The target, a SelT/SelW/SelH family protein from Halomicrobium: MSTVEIEYCVPCGFRERAIEMSEAILNGCERELDELSLVMGDHGVFRVNVDGETVYDKAEDSAELDEVVRTVRSAL

The starting binder, a 116-residue nanobody: QVQLQESGGGLVQAGGSLRLSCVASGRLTDDISVVWFRQAPGKERKFVAAILDTRTDYAESVKGRFTISRDNAKNTVHLQMNSLKPEDTAVYYCHSYNRLTGPGYWGKGTQVTVSS

Here is the predicted structure of the unmutated complex.
């Protein structure tokens, strides 16, 4: 089973955005995961990695939760 | 959510300076980040700088040249841009994020044009 990481920029205030993304990924993918982690970062990062491979990387927020979940599922 | 309005853009020669302002409609609390993004024509918006309370952060391409600051008495965030280069040409947007309740609104942007 796979590991998902969500890296988010702390000084950008992306914490709630990261929590919301983590809930969406768990709702869609929990049965296929060994680990989901939140990783604090900077420099505008908002990145989702599956087994070390970046599958989503956008600093600006968007209403793309369903698309990111589909992308994560496809990478598992 | 706090609404934001950008100003201070313009045309400037390379090596010059501009100071952008982002004025908030309401109080900027310690949980509210203000983030500057910029967007060159045909490109995605890119992170420039952020401020959350007293903590600042910068994209590597602007570190040392740009300074973000916050004046809570005036509910304003400034971006002081020095040593401007043609590659800094973009529309600059400020955007707020409440780290507890999520993103706020985008402004309409302010154009910065740096001529060589």
């Amino acid at each position: 089973m796979s590991t998902v990481e969500i890296e988010y920029c702390v000084p950008c205030g992306f914490r709630e955005r990261a929590i919301e993304m983590s809930e969406a990924i768990l709702n869609g993918c929990e049965r296929e995961l060994d680990e989901l982690s939140l990783v604090m970062g900077d420099h505008g990062v908002f990145r989702v990695n599956v087994d070390g491979e970046t599958v989503y990387d956008k600093a600006e927020d968007s209403a793309e939760l369903d698309e990111v979940v589909r992308t994560v599922r496809s990478a598992l | 959510q706090v609404q934001l309005q950008e100003s201070g853009g313009g045309l400037v020669q390379a090596g010059g300076s501009l100071r952008l302002s982002c004025v908030a409609s309401g109080r900027l609390t310690d949980d509210i980040s203000v983030v500057w993004f910029r967007q060159a024509p045909g490109k995605e918006r890119k992170f420039v700088a952020a401020i959350l309370d007293t903590r600042t952060d910068y994209a590597e391409s602007v570190k040392g040249r740009f300074t973000i600051s916050r004046d809570n008495a005036k509910n304003t965030v400034h971006l002081q841009m020095n040593s401007l280069k043609p590659e800094d040409t973009a529309v600059y947007y400020c955007h707020s994020y409440n780290r507890l309740t999520g993103p706020g609104y985008w402004g309409k942007g302010t154009q910065v044009t740096v001529s060589s």

The site centres on the target's mostly helical stretch from V10 to E16 and a neighbouring loop, D42 to G44. Binder residues S33, V35, F47 and A50 surround the target's C12, while L52, R55 and D57 meet its P11. The binder's D57 also hydrogen-bonds to target H43, and CDR3 lies along target G13 to E16. Numbering is sequential along each chain and follows no antibody scheme. Every structure and binding effect described here is computed, not measured.

## Design 1: Y58H

The Y58H variant is predicted to bind worse and is dropped. This CDR2 residue hydrogen-bonds to target H43 through its backbone, and histidine keeps that bond, so the contacts do not explain the loss.

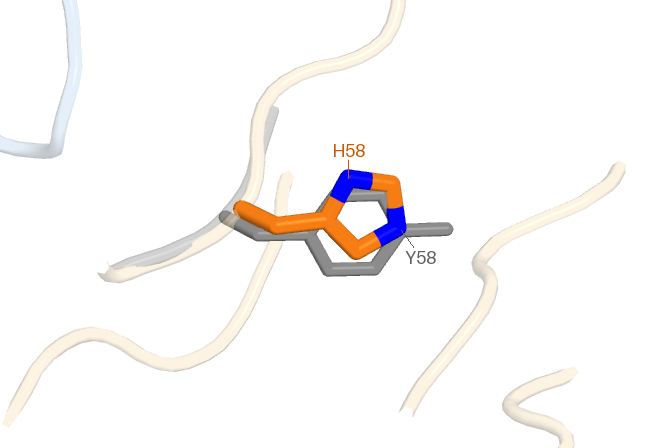
Y58H, with the old side chain gray and the new one orange; target residues, blue in other close-ups, are too distant to appear. In every panel, a dashed line is a polar contact in that particular model; the text goes by what most predictions agree on, which may be fewer bonds.

## Design 2: Y97F

With Y97F, the binder is expected to grip the target less well. In CDR3, Y97 rests against target G13 and F14. Phenylalanine lacks only the hydroxyl, yet the variant cannot be placed reliably on the target, suggesting that a polar tip is useful here.

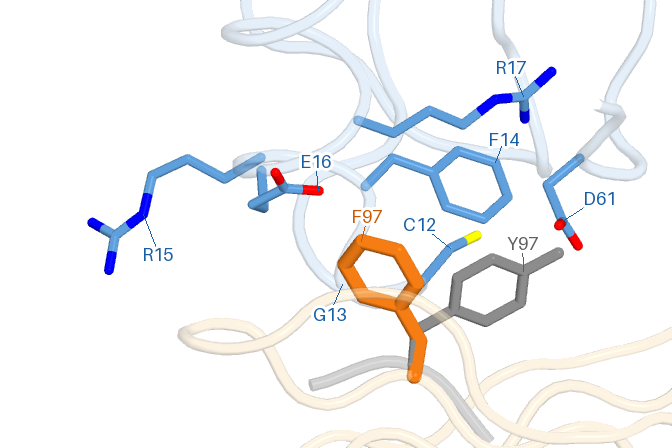
Y97F laid onto the earlier pose, near target C12 to R17 and D61.

## Design 3: T54G

Consider T54G. Relative to the working design, predicted affinity is lowered. Neither residue at this CDR2 position stays in contact with the target, so the cause may be indirect, perhaps a loosening of the loop.

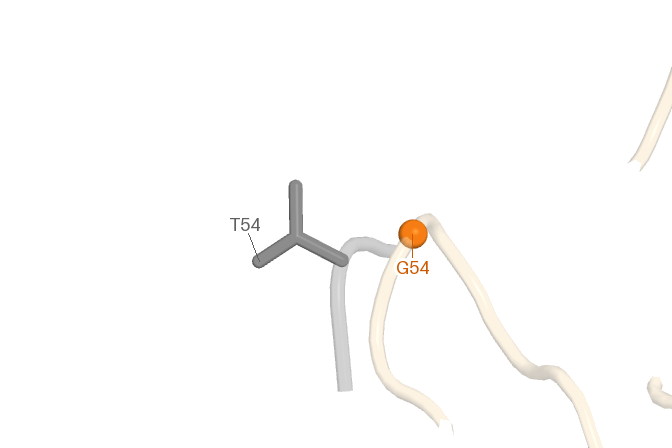
T54G, with no target residue close enough to draw.

## Design 4: Y58N

In the Y58N variant, the modelled interaction is weakened. The backbone bond to target H43 disappears, the binder shifts, and its R99 leaves target G13. Since histidine also fares worse, a large, less polar ring may help position this part of CDR2.

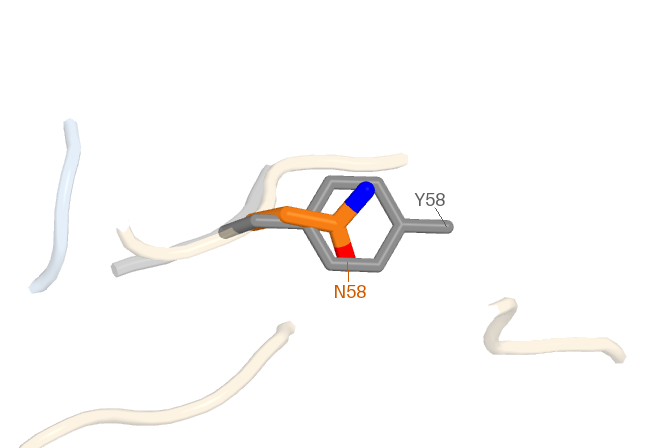
Y58N, with no target residue in drawing range.

## Design 5: Y58F+Y97R+T101Y

Once Y58F+Y97R+T101Y is in the sequence, predicted affinity is higher, and this becomes the working design. The binder's F58 keeps the backbone bond to target H43, and its Y101, like the threonine before, only grazes target E16.

The binder's R97 retains contact with target G13 and F14, reaches R17 and forms a salt bridge with D61, which binder H95 now also touches. Arginine's length and charge plausibly explain the gain, but no replacement is tested alone, so none can take the credit.

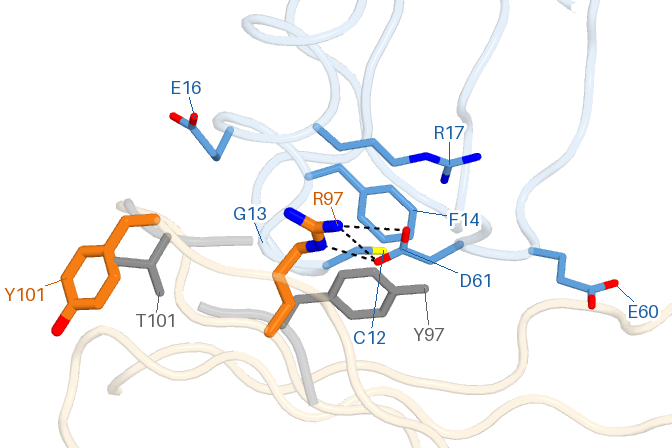
Y97R and T101Y beside target G13, F14, E16, R17 and D61.

## Design 6: R55I

The binder bearing R55I is predicted to stick about as well as the working design, which keeps R55. This CDR2 arginine lies against target P11, whereas isoleucine scarcely reaches it. That contact appears to contribute little.

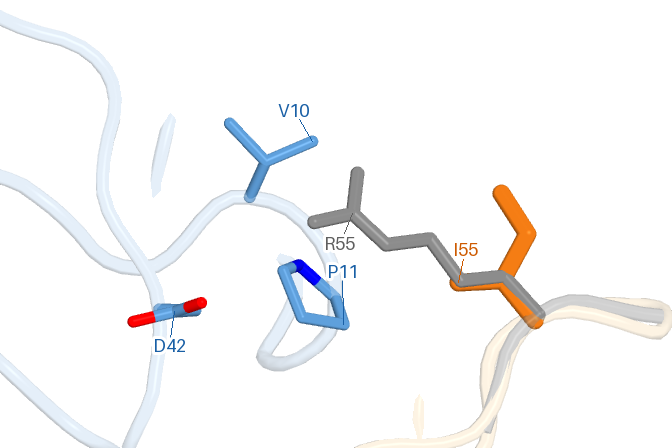
R55I near target V10, P11 and D42.

## Design 7: V35M

The V35M variant brings no clear gain or loss in computed binding, and V35 stays. In CDR1, the longer methionine keeps valine's contact with target C12 and extends to F14. Binder R99 gains a backbone hydrogen bond to target E16, but binder H95 loses its hydrogen bond and packing with target D61. These changes may cancel.

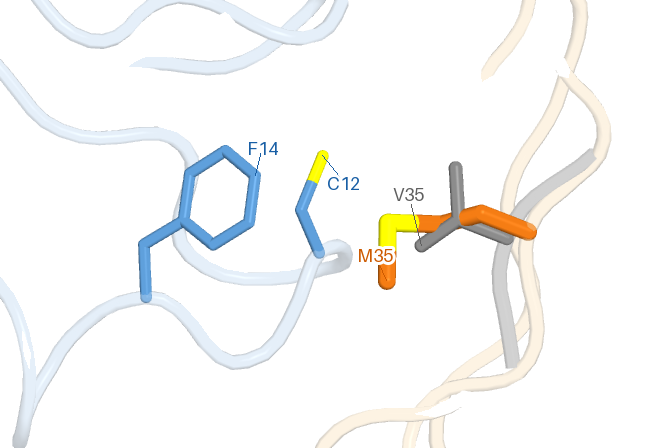
V35M beside target C12 and F14.

## Design 8: R55W+D57N+H95Y

With R55W+D57N+H95Y, the predicted grip is far worse, and no dependable binding geometry emerges. In the working design, R55 touches target P11, D57 hydrogen-bonds to the backbone and side chain of target H43, and H95 bonds to target D61. Added bulk or the loss of the carboxylate could be responsible, but their effects cannot be separated.

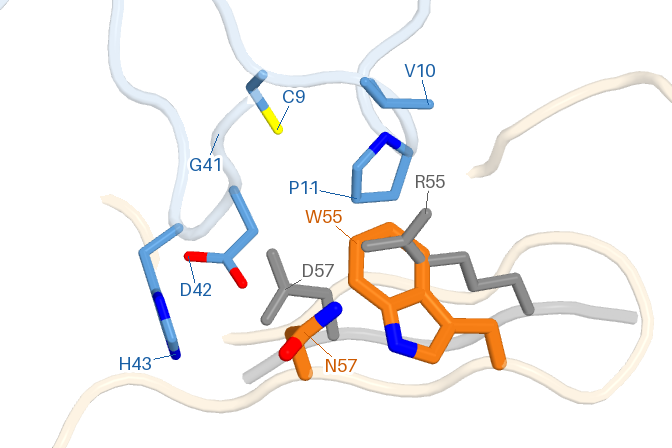
D57N and R55W near target V10, P11, D42 and H43.

## Design 9: P103G

Consider P103G. Predicted affinity rises above that of the working design, and the replacement is carried forward. Neither proline nor glycine holds a contact with the target, but target E16 gains a salt bridge to binder R97 and a bond between its backbone and that of binder R99. Removing proline's constraint may let CDR3 settle against the helix.

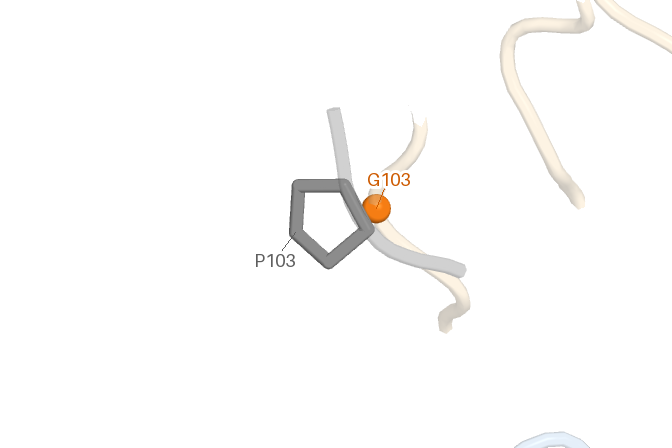
P103G, with no target residue near enough to show.

## Design 10: G104R

In the G104R variant, the computed interaction is roughly preserved, and G104 stays. This CDR3 glycine skims target D61, whereas arginine puts a positive charge near the target's own R17. Binder R45 gains contact with target E60 while binder R97 loses its bridge to target E16, apparently an even trade.

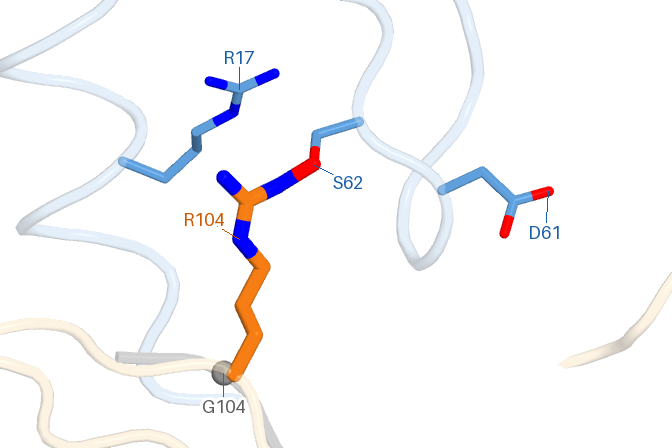
G104R near target R17, D61 and S62.

## Design 11: S33G

Once S33G is in the sequence, affinity is expected to be higher, and it joins the working design. In CDR1, serine touches target C12 and hydrogen-bonds to the backbone of P11 and C12, whereas glycine only brushes P11 to G13.

Binder H95 now meets target F14, while binder A50 leaves target P11 and binder R97 leaves target G13, lying near the like charge of R17. These contacts do not readily explain a gain. Removing the side chain may allow a better overall fit.

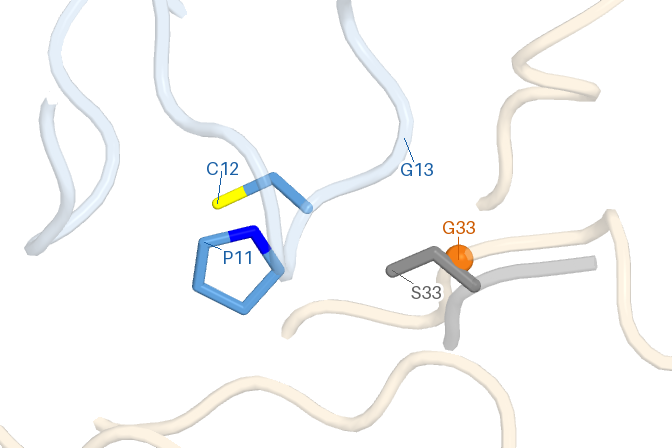
S33G beside target P11, C12 and G13.

## Design 12: G33S+R97Y+N98D

The binder bearing G33S+R97Y+N98D is predicted to stick far worse than the working design. Serine regains a bond to the backbone of target C12, tyrosine contacts target G13 and E16 in place of F14 and R17, and aspartate loses asparagine's light touch on target G13 and E16.

Binder H95 parts from target F14, and binder R99 from target G13 and E16. New contacts of binder A50 with target P11 and binder W106 with target D61 apparently do not compensate. A more negative CDR3 may suit the target's acidic E16 poorly, though no single cause is isolated.

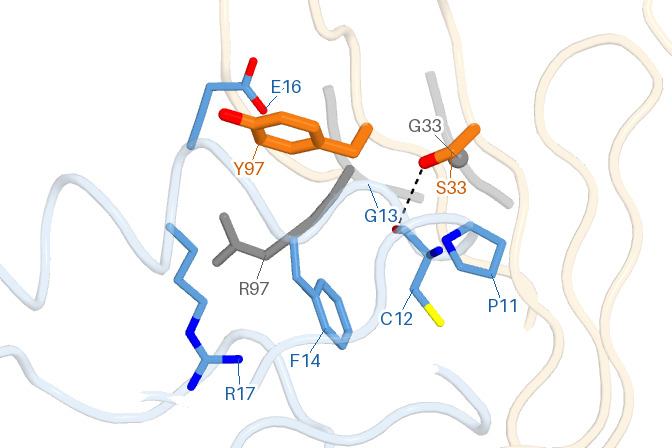
R97Y and G33S near target P11 to F14, E16 and R17.

## Design 13: A50K

The A50K variant is dropped, as it is predicted to bind far worse. This small CDR2 alanine sits against target C12, and with lysine the binder finds no convincing placement. A long, charged side chain probably cannot fit this largely nonpolar spot.

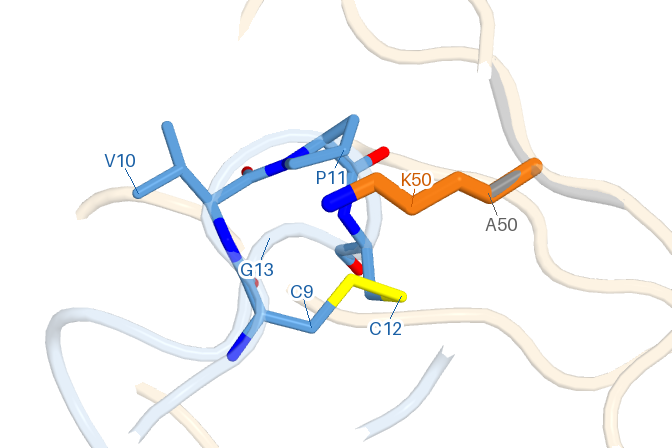
A50K laid onto the earlier pose, beside target C9 to G13.

## Design 14: D57Y+F58Y+R97Y

With D57Y+F58Y+R97Y, the modelled grip is far worse. The binder shifts: its Y57 touches target P11 and D42, but neither it nor Y58 bonds to target H43. Residue 97 of the binder leaves target F14 and R17 for P11 to G13, bonding to the backbone of V10 and P11.

Binder F37, A50 and R99 find new partners, while target A59, C12 and P11 lose binder F37, A50 and L52, respectively. The new contacts seem a poor substitute for the old arrangement, including its hold on target H43.

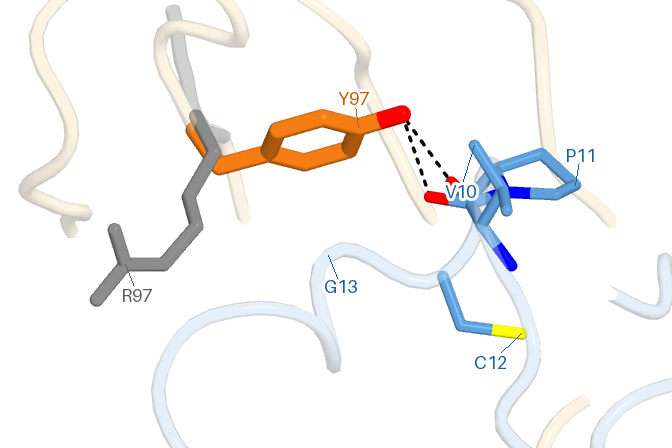
R97Y, with the old binder laid onto the new pose, beside target V10 to G13.

## Design 15: L100M

Consider L100M. Predicted affinity is neither clearly raised nor lowered, and L100 stays. Both side chains at this CDR3 position only graze target R15 and E16, as expected at the rim of an interface. A new contact between binder R99 and target R15 brings no evident benefit.

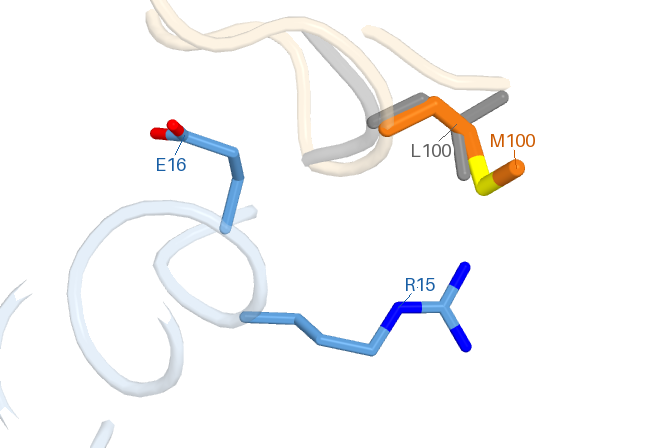
L100M near target R15 and E16.

## Design 16: G33Y+I51D+D57L

In the G33Y+I51D+D57L variant, the predicted interaction is greatly weakened, and the binder's position becomes uncertain. Tyrosine adds bulk where glycine skirts target P11 to G13, aspartate puts a charge in place of an isoleucine that hardly meets target P11, and leucine cannot make the side-chain hydrogen bonds to target H43. Any of these could contribute.

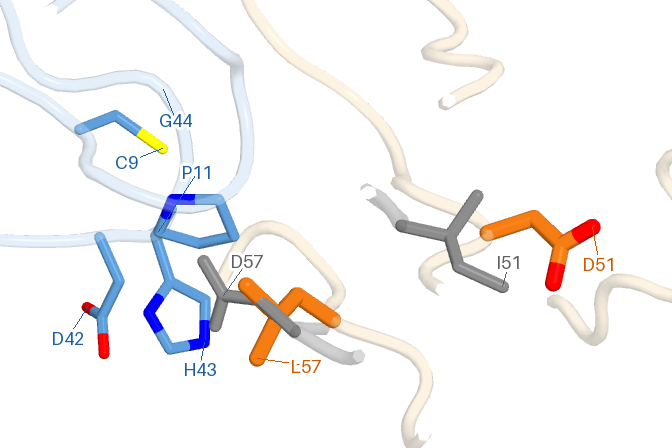
D57L and I51D near target C9, P11 and D42 to G44.

## What the target wants

The best binder is design 11, which carries S33G+Y58F+Y97R+T101Y+P103G and is predicted to bind far better than the starting nanobody.

Its sequence: QVQLQESGGGLVQAGGSLRLSCVASGRLTDDIGVVWFRQAPGKERKFVAAILDTRTDFAESVKGRFTISRDNAKNTVHLQMNSLKPEDTAVYYCHSRNRLYGGGYWGKGTQVTVSS

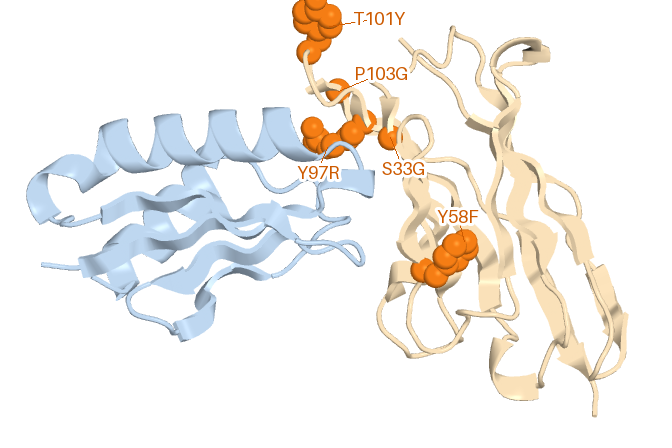
The final complex, with the target pale blue, the binder pale orange and side chains that differ from the start as orange spheres.

The predictions favor a nonpolar surface around target P11 and C12, supplied by binder V35, F47, A50 and L52. Small residues suit binder positions 33 and 50, while 35 tolerates methionine. Target H43 is best served by hydrogen bonds from binder D57 and the backbone of a phenylalanine or tyrosine at 58. Every design lacking D57 fares far worse, although each carries other replacements too.

In CDR3, the predictions favor H95 and a long, polar-tipped R97 against target F14, the backbone of binder R99 bonded to target E16, and glycine over proline at binder position 103. Support for R97 comes only from combined replacements, and its salt bridges are absent from the final model. Framework residues F37, R45 and W106 extend the interface to target A59 and E60.

Binder positions 55, 100 and 104 accept the replacements tried. The predictions argue against lysine at 50, glycine at 54, histidine or asparagine at 58 and phenylalanine at 97, and, less certainly, against bulk at 33 or a more acidic CDR3.